Researcher: A leucine on a target loop sits among side chains from the binder's second and third helices. The target is a lipocalin-like domain-containing protein from Cyclobacterium, with this sequence: MKKYHIFLILPLFFLWISCVEEEVIEAQNLYGNWENYFYLENQDLNKVDTYVFDLDGKYYRSITFKDPETNQILGYSIYLMGNYVLEGNELVLNEESRLFNLGEELYEDIEGLSELDVVEYTAVSLAFKSSRQILEITKTCSPLLSSICIPVTSYNRKEYNLITLF

The starting design, a 77-residue minibinder, is: MKEILRLLKKVIKRIKNKEHKSYLLEIRDYVTHYQDIDSLSPEAKKAIKEVLEEIKKSSNDEAVIKLLKAIDKQKIN

Predicted starting complex, target first:
Amino acid sequence: MKKYHIFLILPLFFLWISCVEEEVIEAQNLYGNWENYFYLENQDLNKVDTYVFDLDGKYYRSITFKDPETNQILGYSIYLMGNYVLEGNELVLNEESRLFNLGEELYEDIEGLSELDVVEYTAVSLAFKSSRQILEITKTCSPLLSSICIPVTSYNRKEYNLITLF
Amino acid sequence: MKEILRLLKKVIKRIKNKEHKSYLLEIRDYVTHYQDIDSLSPEAKKAIKEVLEEIKKSSNDEAVIKLLKAIDKQKIN
């Protein structure tokens, strides 16, 4: 009989140790502006999803529409602000303000957004890619709507700038 | 798809049930992603219709009925 318990202990253990070394997500690594651009060809607009994370546990999120040629913000679809708690790779978002465009157009001035009831304790998973130049945010899909859910969104790192939120 | 987004925003404004509003906001996010496409997948159409039928059961709102009809007319891709 060969010694199979020795094989299990030595080689598998070292392989597991080597594979467990993942990048730790800390608030200082999350700090900044994170943007996802999606071009709407028929409207000739860029839809821009932006997260901003501050070091003091505050966050902002906006969905804006930009002119693809000038990169000028034309208006807002969503504007959120609140607090985050980071634990490992899990981000818990607690909204303090939730503003939505419920008007007739695709976007509206920030003053024209409608205030909705906030959502508390939204949990998402984070992962860095490309030497922290890309942040992947993974959300839990509703079971009833899993066929229309886009669970993972990737954001490109930009320099911190609150002006892009207003 | 503009008409669907317009009706959806109206329903979101009128519906008070917190769970139903959450589903409607997920559908809104999906529809805004598809502004370039004038059709729905069969799976998407089915899922959206099922949620709207549930909302219709608890709300006899004309806007929900109109939205459900607009979704039902949407081309399948």

Modeller: That leucine is the target's Leu145. Every structure and binding outcome here is a computational prediction, not a measurement. Each round compares one change with the template, the best design so far.

Researcher: Does Thr32Lys, in the binder's second helix, reduce its affinity for the target?

Modeller: Yes, the prediction is that it does. Thr32 only grazes the target's Leu40 and Lys47. The longer lysine hydrogen-bonds to the backbone of target Gly103 and Glu105, but the binder's Lys9 loses those same bonds, so the new residue seems merely to displace an existing partner.

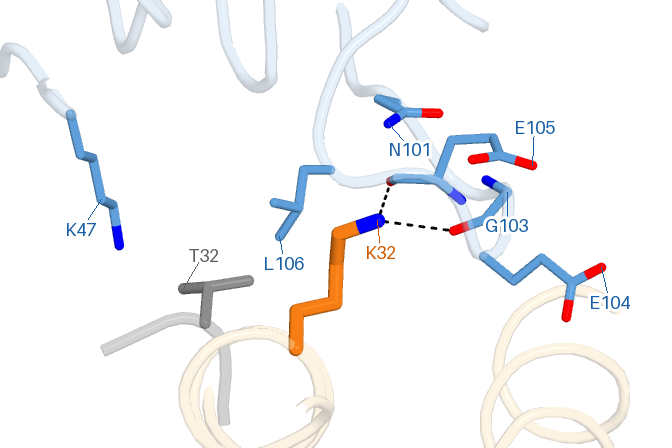
Thr32Lys near target Lys47, Gly103 and Glu105, with the old side chain gray, the new one orange and target residues blue. Dashes in these pictures mark polar contacts in a single prediction; the text counts only contacts that most of the models share.

Researcher: Would Tyr23Glu, in the same helix, bind more weakly or more strongly?

Modeller: More weakly, the models suggest. The tyrosine rests against the target's Ser142, Leu144 and Leu145, while glutamate keeps only Leu145. A charged carboxylate is probably a poor substitute for a broad ring over these leucines.

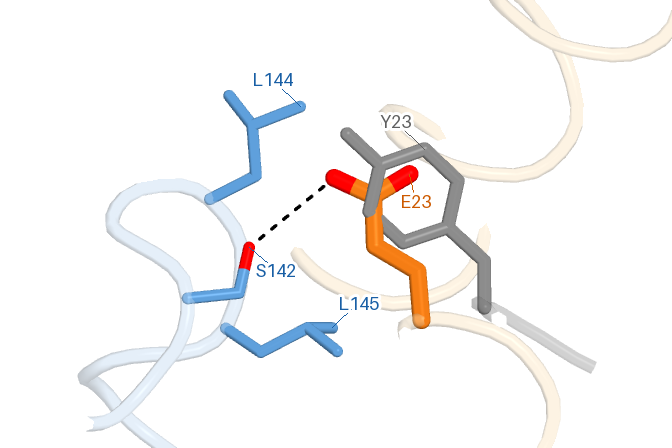
Tyr23Glu with target Ser142, Leu144 and Leu145.

Researcher: How well does the design bind after Ala47Tyr, in the third helix?

Modeller: Far less well, by prediction. The alanine lightly brushes the target's Leu144, Leu145 and Ser147. With tyrosine, no reliable binding arrangement emerges, so there are no new contacts to inspect. There may be no room for a ring.

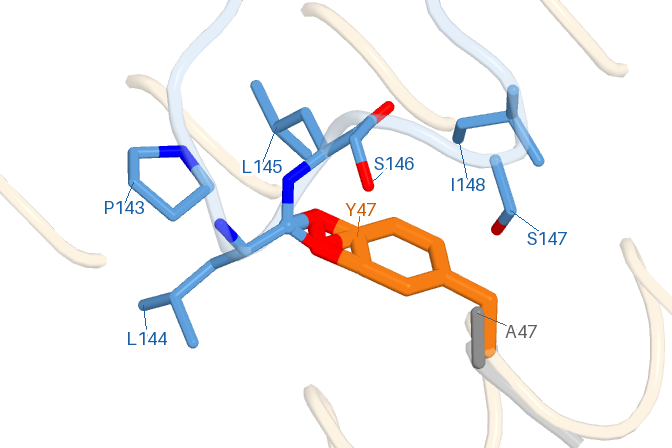
Ala47Tyr beside the target stretch from Pro143 to Ile148.

Researcher: Will the target be held less tightly after Glu26Val, in the second helix?

Modeller: Yes, less tightly in the models. Glu26 lies against target Leu145, and valine adds Ile148 and Cys149. However, the binder's Ile27 loses Leu145, and its Arg28 loses a hydrogen bond to the backbone of target Ser77. The extra nonpolar contact may come at the neighbours' expense.

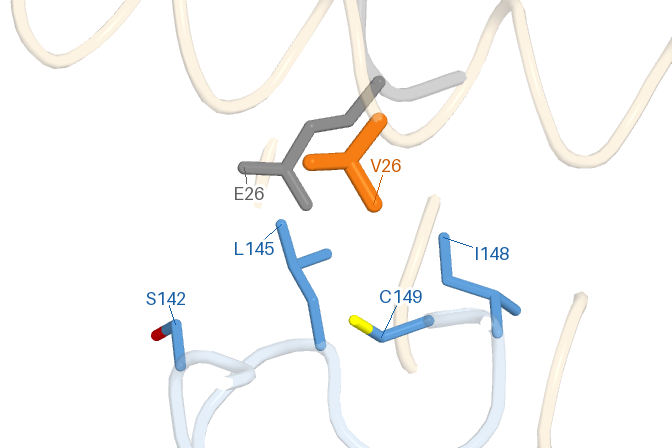
Glu26Val with target Leu145, Ile148 and Cys149.

Researcher: Does Leu25Phe, one position earlier, lower the affinity?

Modeller: Yes, predicted affinity falls. Leu25 sits against the target's Phe100 and Leu116, and phenylalanine keeps both and adds Arg98. Binder Arg28 loses its hydrogen bonds to the backbone of target Ser77 and Asn101, which the added packing apparently fails to offset.

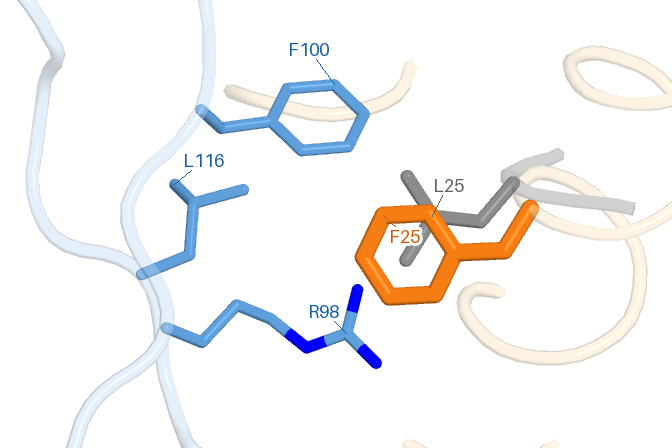
Leu25Phe with target Arg98, Phe100 and Leu116.

Researcher: Would Leu25Tyr be weaker or stronger than the template?

Modeller: Neither; the predictions are roughly equal. Tyrosine makes the same contacts as phenylalanine, at the same cost to Arg28, but also reaches target Val119 and hydrogen-bonds to the backbone of Asp117. Binder Lys21 gains a salt bridge to Asp117 too. These polar gains may compensate, but the template keeps its leucine.

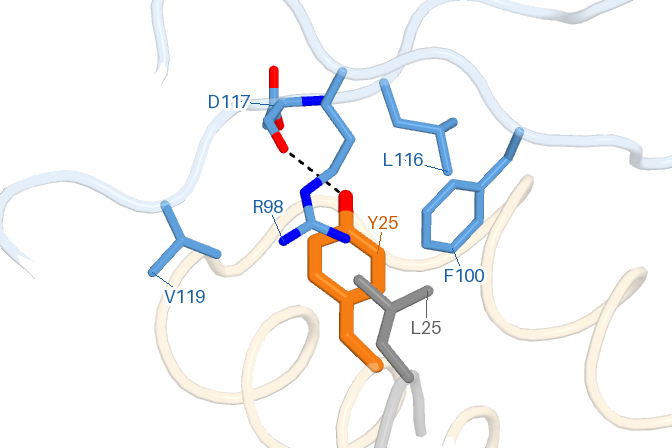
Leu25Tyr with target Arg98, Phe100, Leu116, Asp117 and Val119.

Researcher: How does the binder fare after Glu26Asp?

Modeller: It is expected to bind less well. The shorter acid trades packing on target Leu145 for a salt bridge with Lys139. Binder Arg28 loses its bonds to target Ser77 and ends up near the like-charged Arg98. Since valine also falls short, glutamate's reach may matter here.

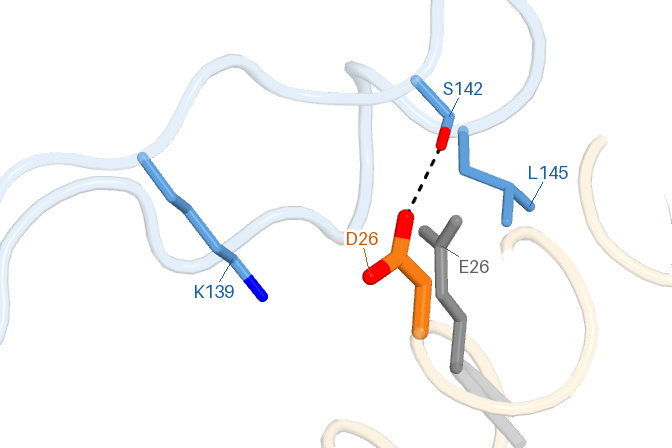
Glu26Asp with target Lys139, Ser142 and Leu145.

Researcher: Is the target bound less tightly with Asp36Ser, in the loop after the second helix?

Modeller: Yes, the computed binding is weaker. Aspartate contacts the target's Leu40 and Asn42 and hydrogen-bonds to the backbone of Glu41 and Asn42. Serine stays against Leu40 and Glu41 but bonds only to Asn42, through its own backbone, and binder Gln35 leaves target Leu106. The carboxylate probably anchors this loop better.

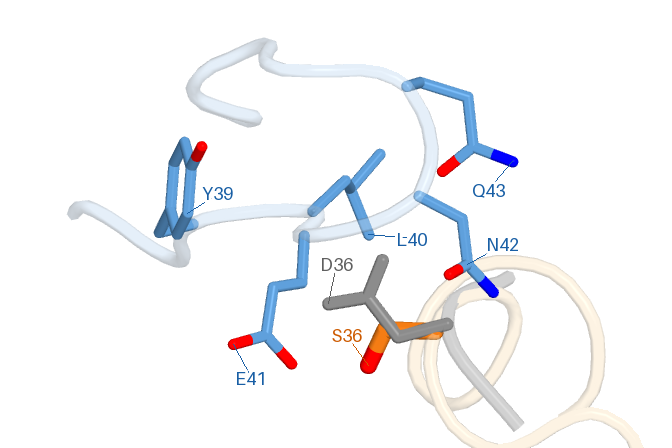
Asp36Ser with target Leu40, Glu41 and Asn42.

Researcher: Does Val51Ala, in the third helix, cost affinity?

Modeller: Yes, according to the prediction. Both side chains touch the target's Leu144 and Leu145, but a lone methyl presumably buries less of them. Binder Arg28 also loses its bonds to the backbone of target Ser77 and Asn101.

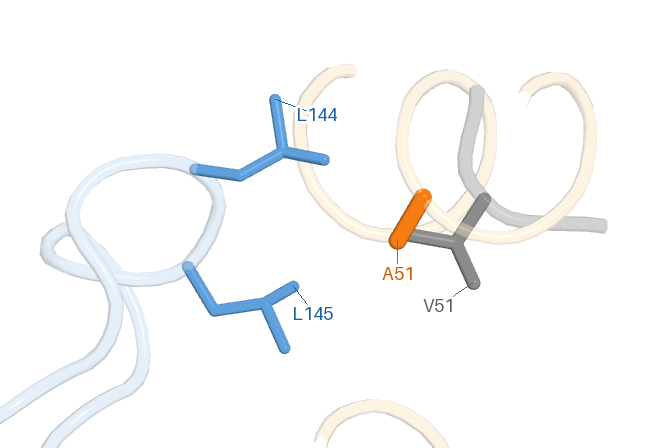
Val51Ala with target Leu144 and Leu145.

Researcher: Would Ile27Val, in the second helix, weaken or strengthen binding?

Modeller: Weaken it, the models say. Valine still meets target Leu145, as isoleucine does, though with one carbon fewer it may fit less snugly. Binder Arg28 again loses its bond to the backbone of target Ser77.

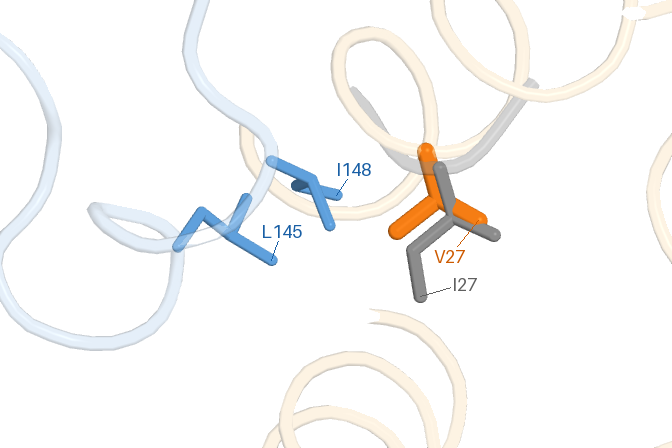
Ile27Val with target Leu145 and Ile148.

Researcher: How well does it bind after Ser22Gln, also in that helix?

Modeller: Better than before, by prediction, so this becomes the template. Serine has no consistent target contact, while the longer glutamine just reaches target Val119. Farther along, binder Tyr34 gains packing against target Ile150. So light a touch does not fully explain the improvement.

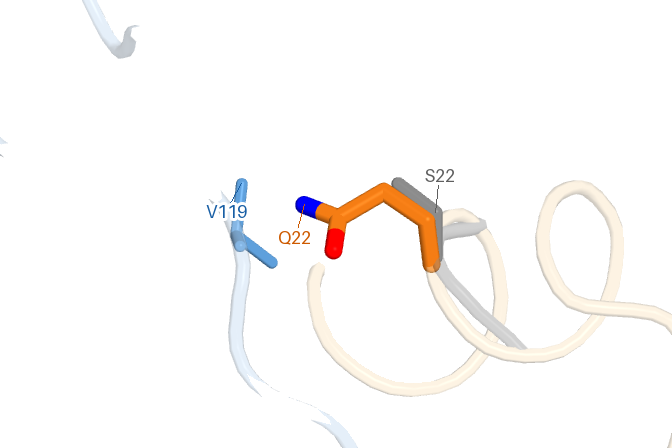
Ser22Gln with target Val119.

Researcher: Will Tyr30Ile, midway along that helix, loosen the hold on the target?

Modeller: Yes, the predicted loss is large. Isoleucine touches target Ile148 just as tyrosine does, but the binder shifts. Its Ile12 leaves target Leu102 and its Leu25 leaves Leu116, despite new contacts between binder Glu26 and target Ser142. The flat ring may help seat the helix.

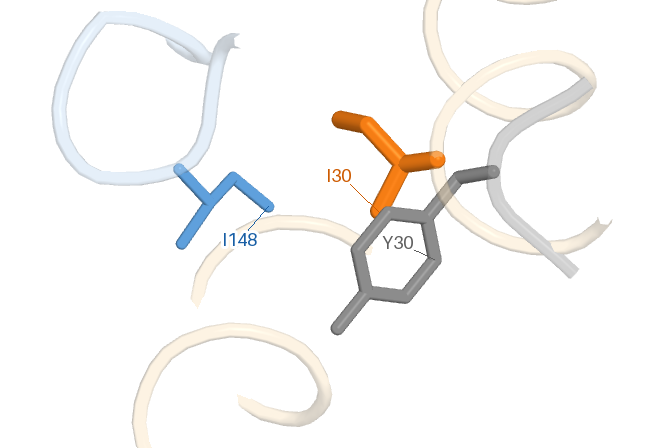
Tyr30Ile with target Ile148.

Researcher: Does Tyr30Leu reduce the affinity?

Modeller: Yes, sharply in the models. Leucine also keeps target Ile148, yet binder His33 loses a hydrogen bond to target Lys47, and binder Glu43 loses its backbone bond to target Ser147. Both substitutions suggest that being hydrophobic is not enough here, and Tyr30 stays.

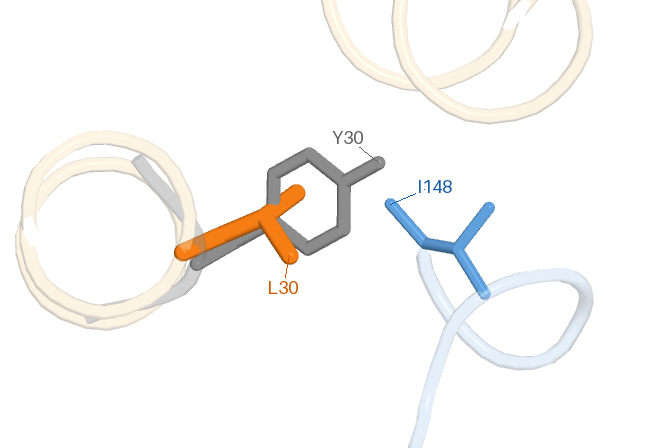
Tyr30Leu with target Ile148.

Researcher: Would Leu25Gln bind more weakly or more strongly than the template?

Modeller: More strongly, the prediction says, and it is carried forward. Glutamine gives up leucine's contacts with target Phe100 and Leu116 for Val119, and the binder repositions. Its Lys9 and Ile12 leave target Leu102, while its Lys2 moves in and bonds to the backbone of Asn101 and Gly103. The benefit may come from this new seating, which neither aromatic replacement produces.

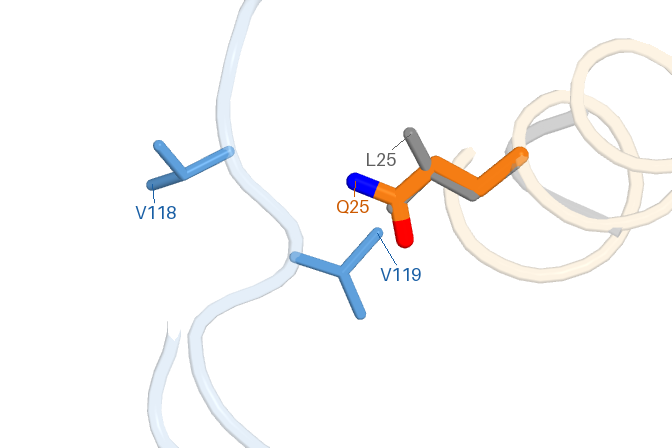
Leu25Gln with target Val118 and Val119, the old binder overlaid on the new pose.

Researcher: How well does it bind after Gln35Arg, in the loop following the second helix?

Modeller: Predicted binding improves, and the change is kept. In this template, Gln35 lies against target Phe100 and bonds to the backbone of Leu106. Arginine keeps Phe100 and bonds to the backbone of Asn101 and Gly103, plausibly because its guanidinium suits exposed carbonyls. Binder Lys2 gives up those partners and Leu102 but gains a salt bridge with target Glu104.

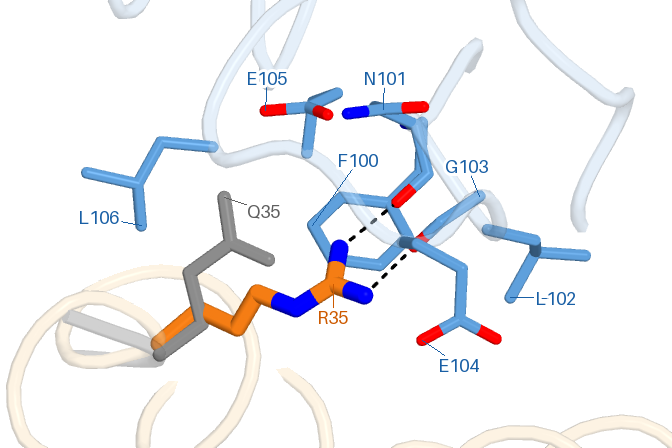
Gln35Arg with the target stretch from Phe100 to Leu106.

Researcher: Which design is best overall?

Modeller: Ser22Gln/Leu25Gln/Gln35Arg, which has a confidently modelled interface and is predicted to bind far better than the start: MKEILRLLKKVIKRIKNKEHKQYLQEIRDYVTHYRDIDSLSPEAKKAIKEVLEEIKKSSNDEAVIKLLKAIDKQKIN

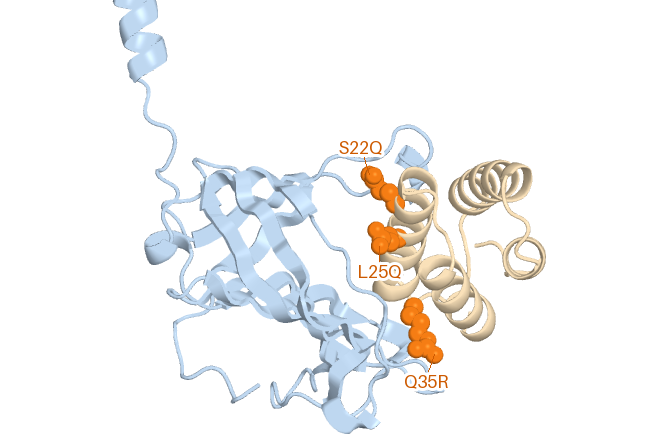
The whole final complex, with the target pale blue, the binder pale orange and side chains that differ from the start as orange spheres.

Researcher: What does this target want from a binder?

Modeller: The predictions favor close nonpolar cover for its Leu144, Leu145 and Ile148, supplied by binder Tyr23, Ile27, Tyr30 and Val51, with a small residue at 47. Around that patch they favor longer polar side chains: glutamines at 22 and 25 near target Val119, Glu26 against Ser142 and Leu145, and Arg35 against Phe100 and the loop backbone beyond it. Binder Asp36 is worth keeping, and in the final model it pairs with target Lys47.

They disfavor trimming positions 27 and 51, replacing the rings at 23 and 30, a bulky ring at 47, and a lysine at 32 that competes for partners already taken. A new contact appears to help only when it outweighs what the rest of the interface gives up.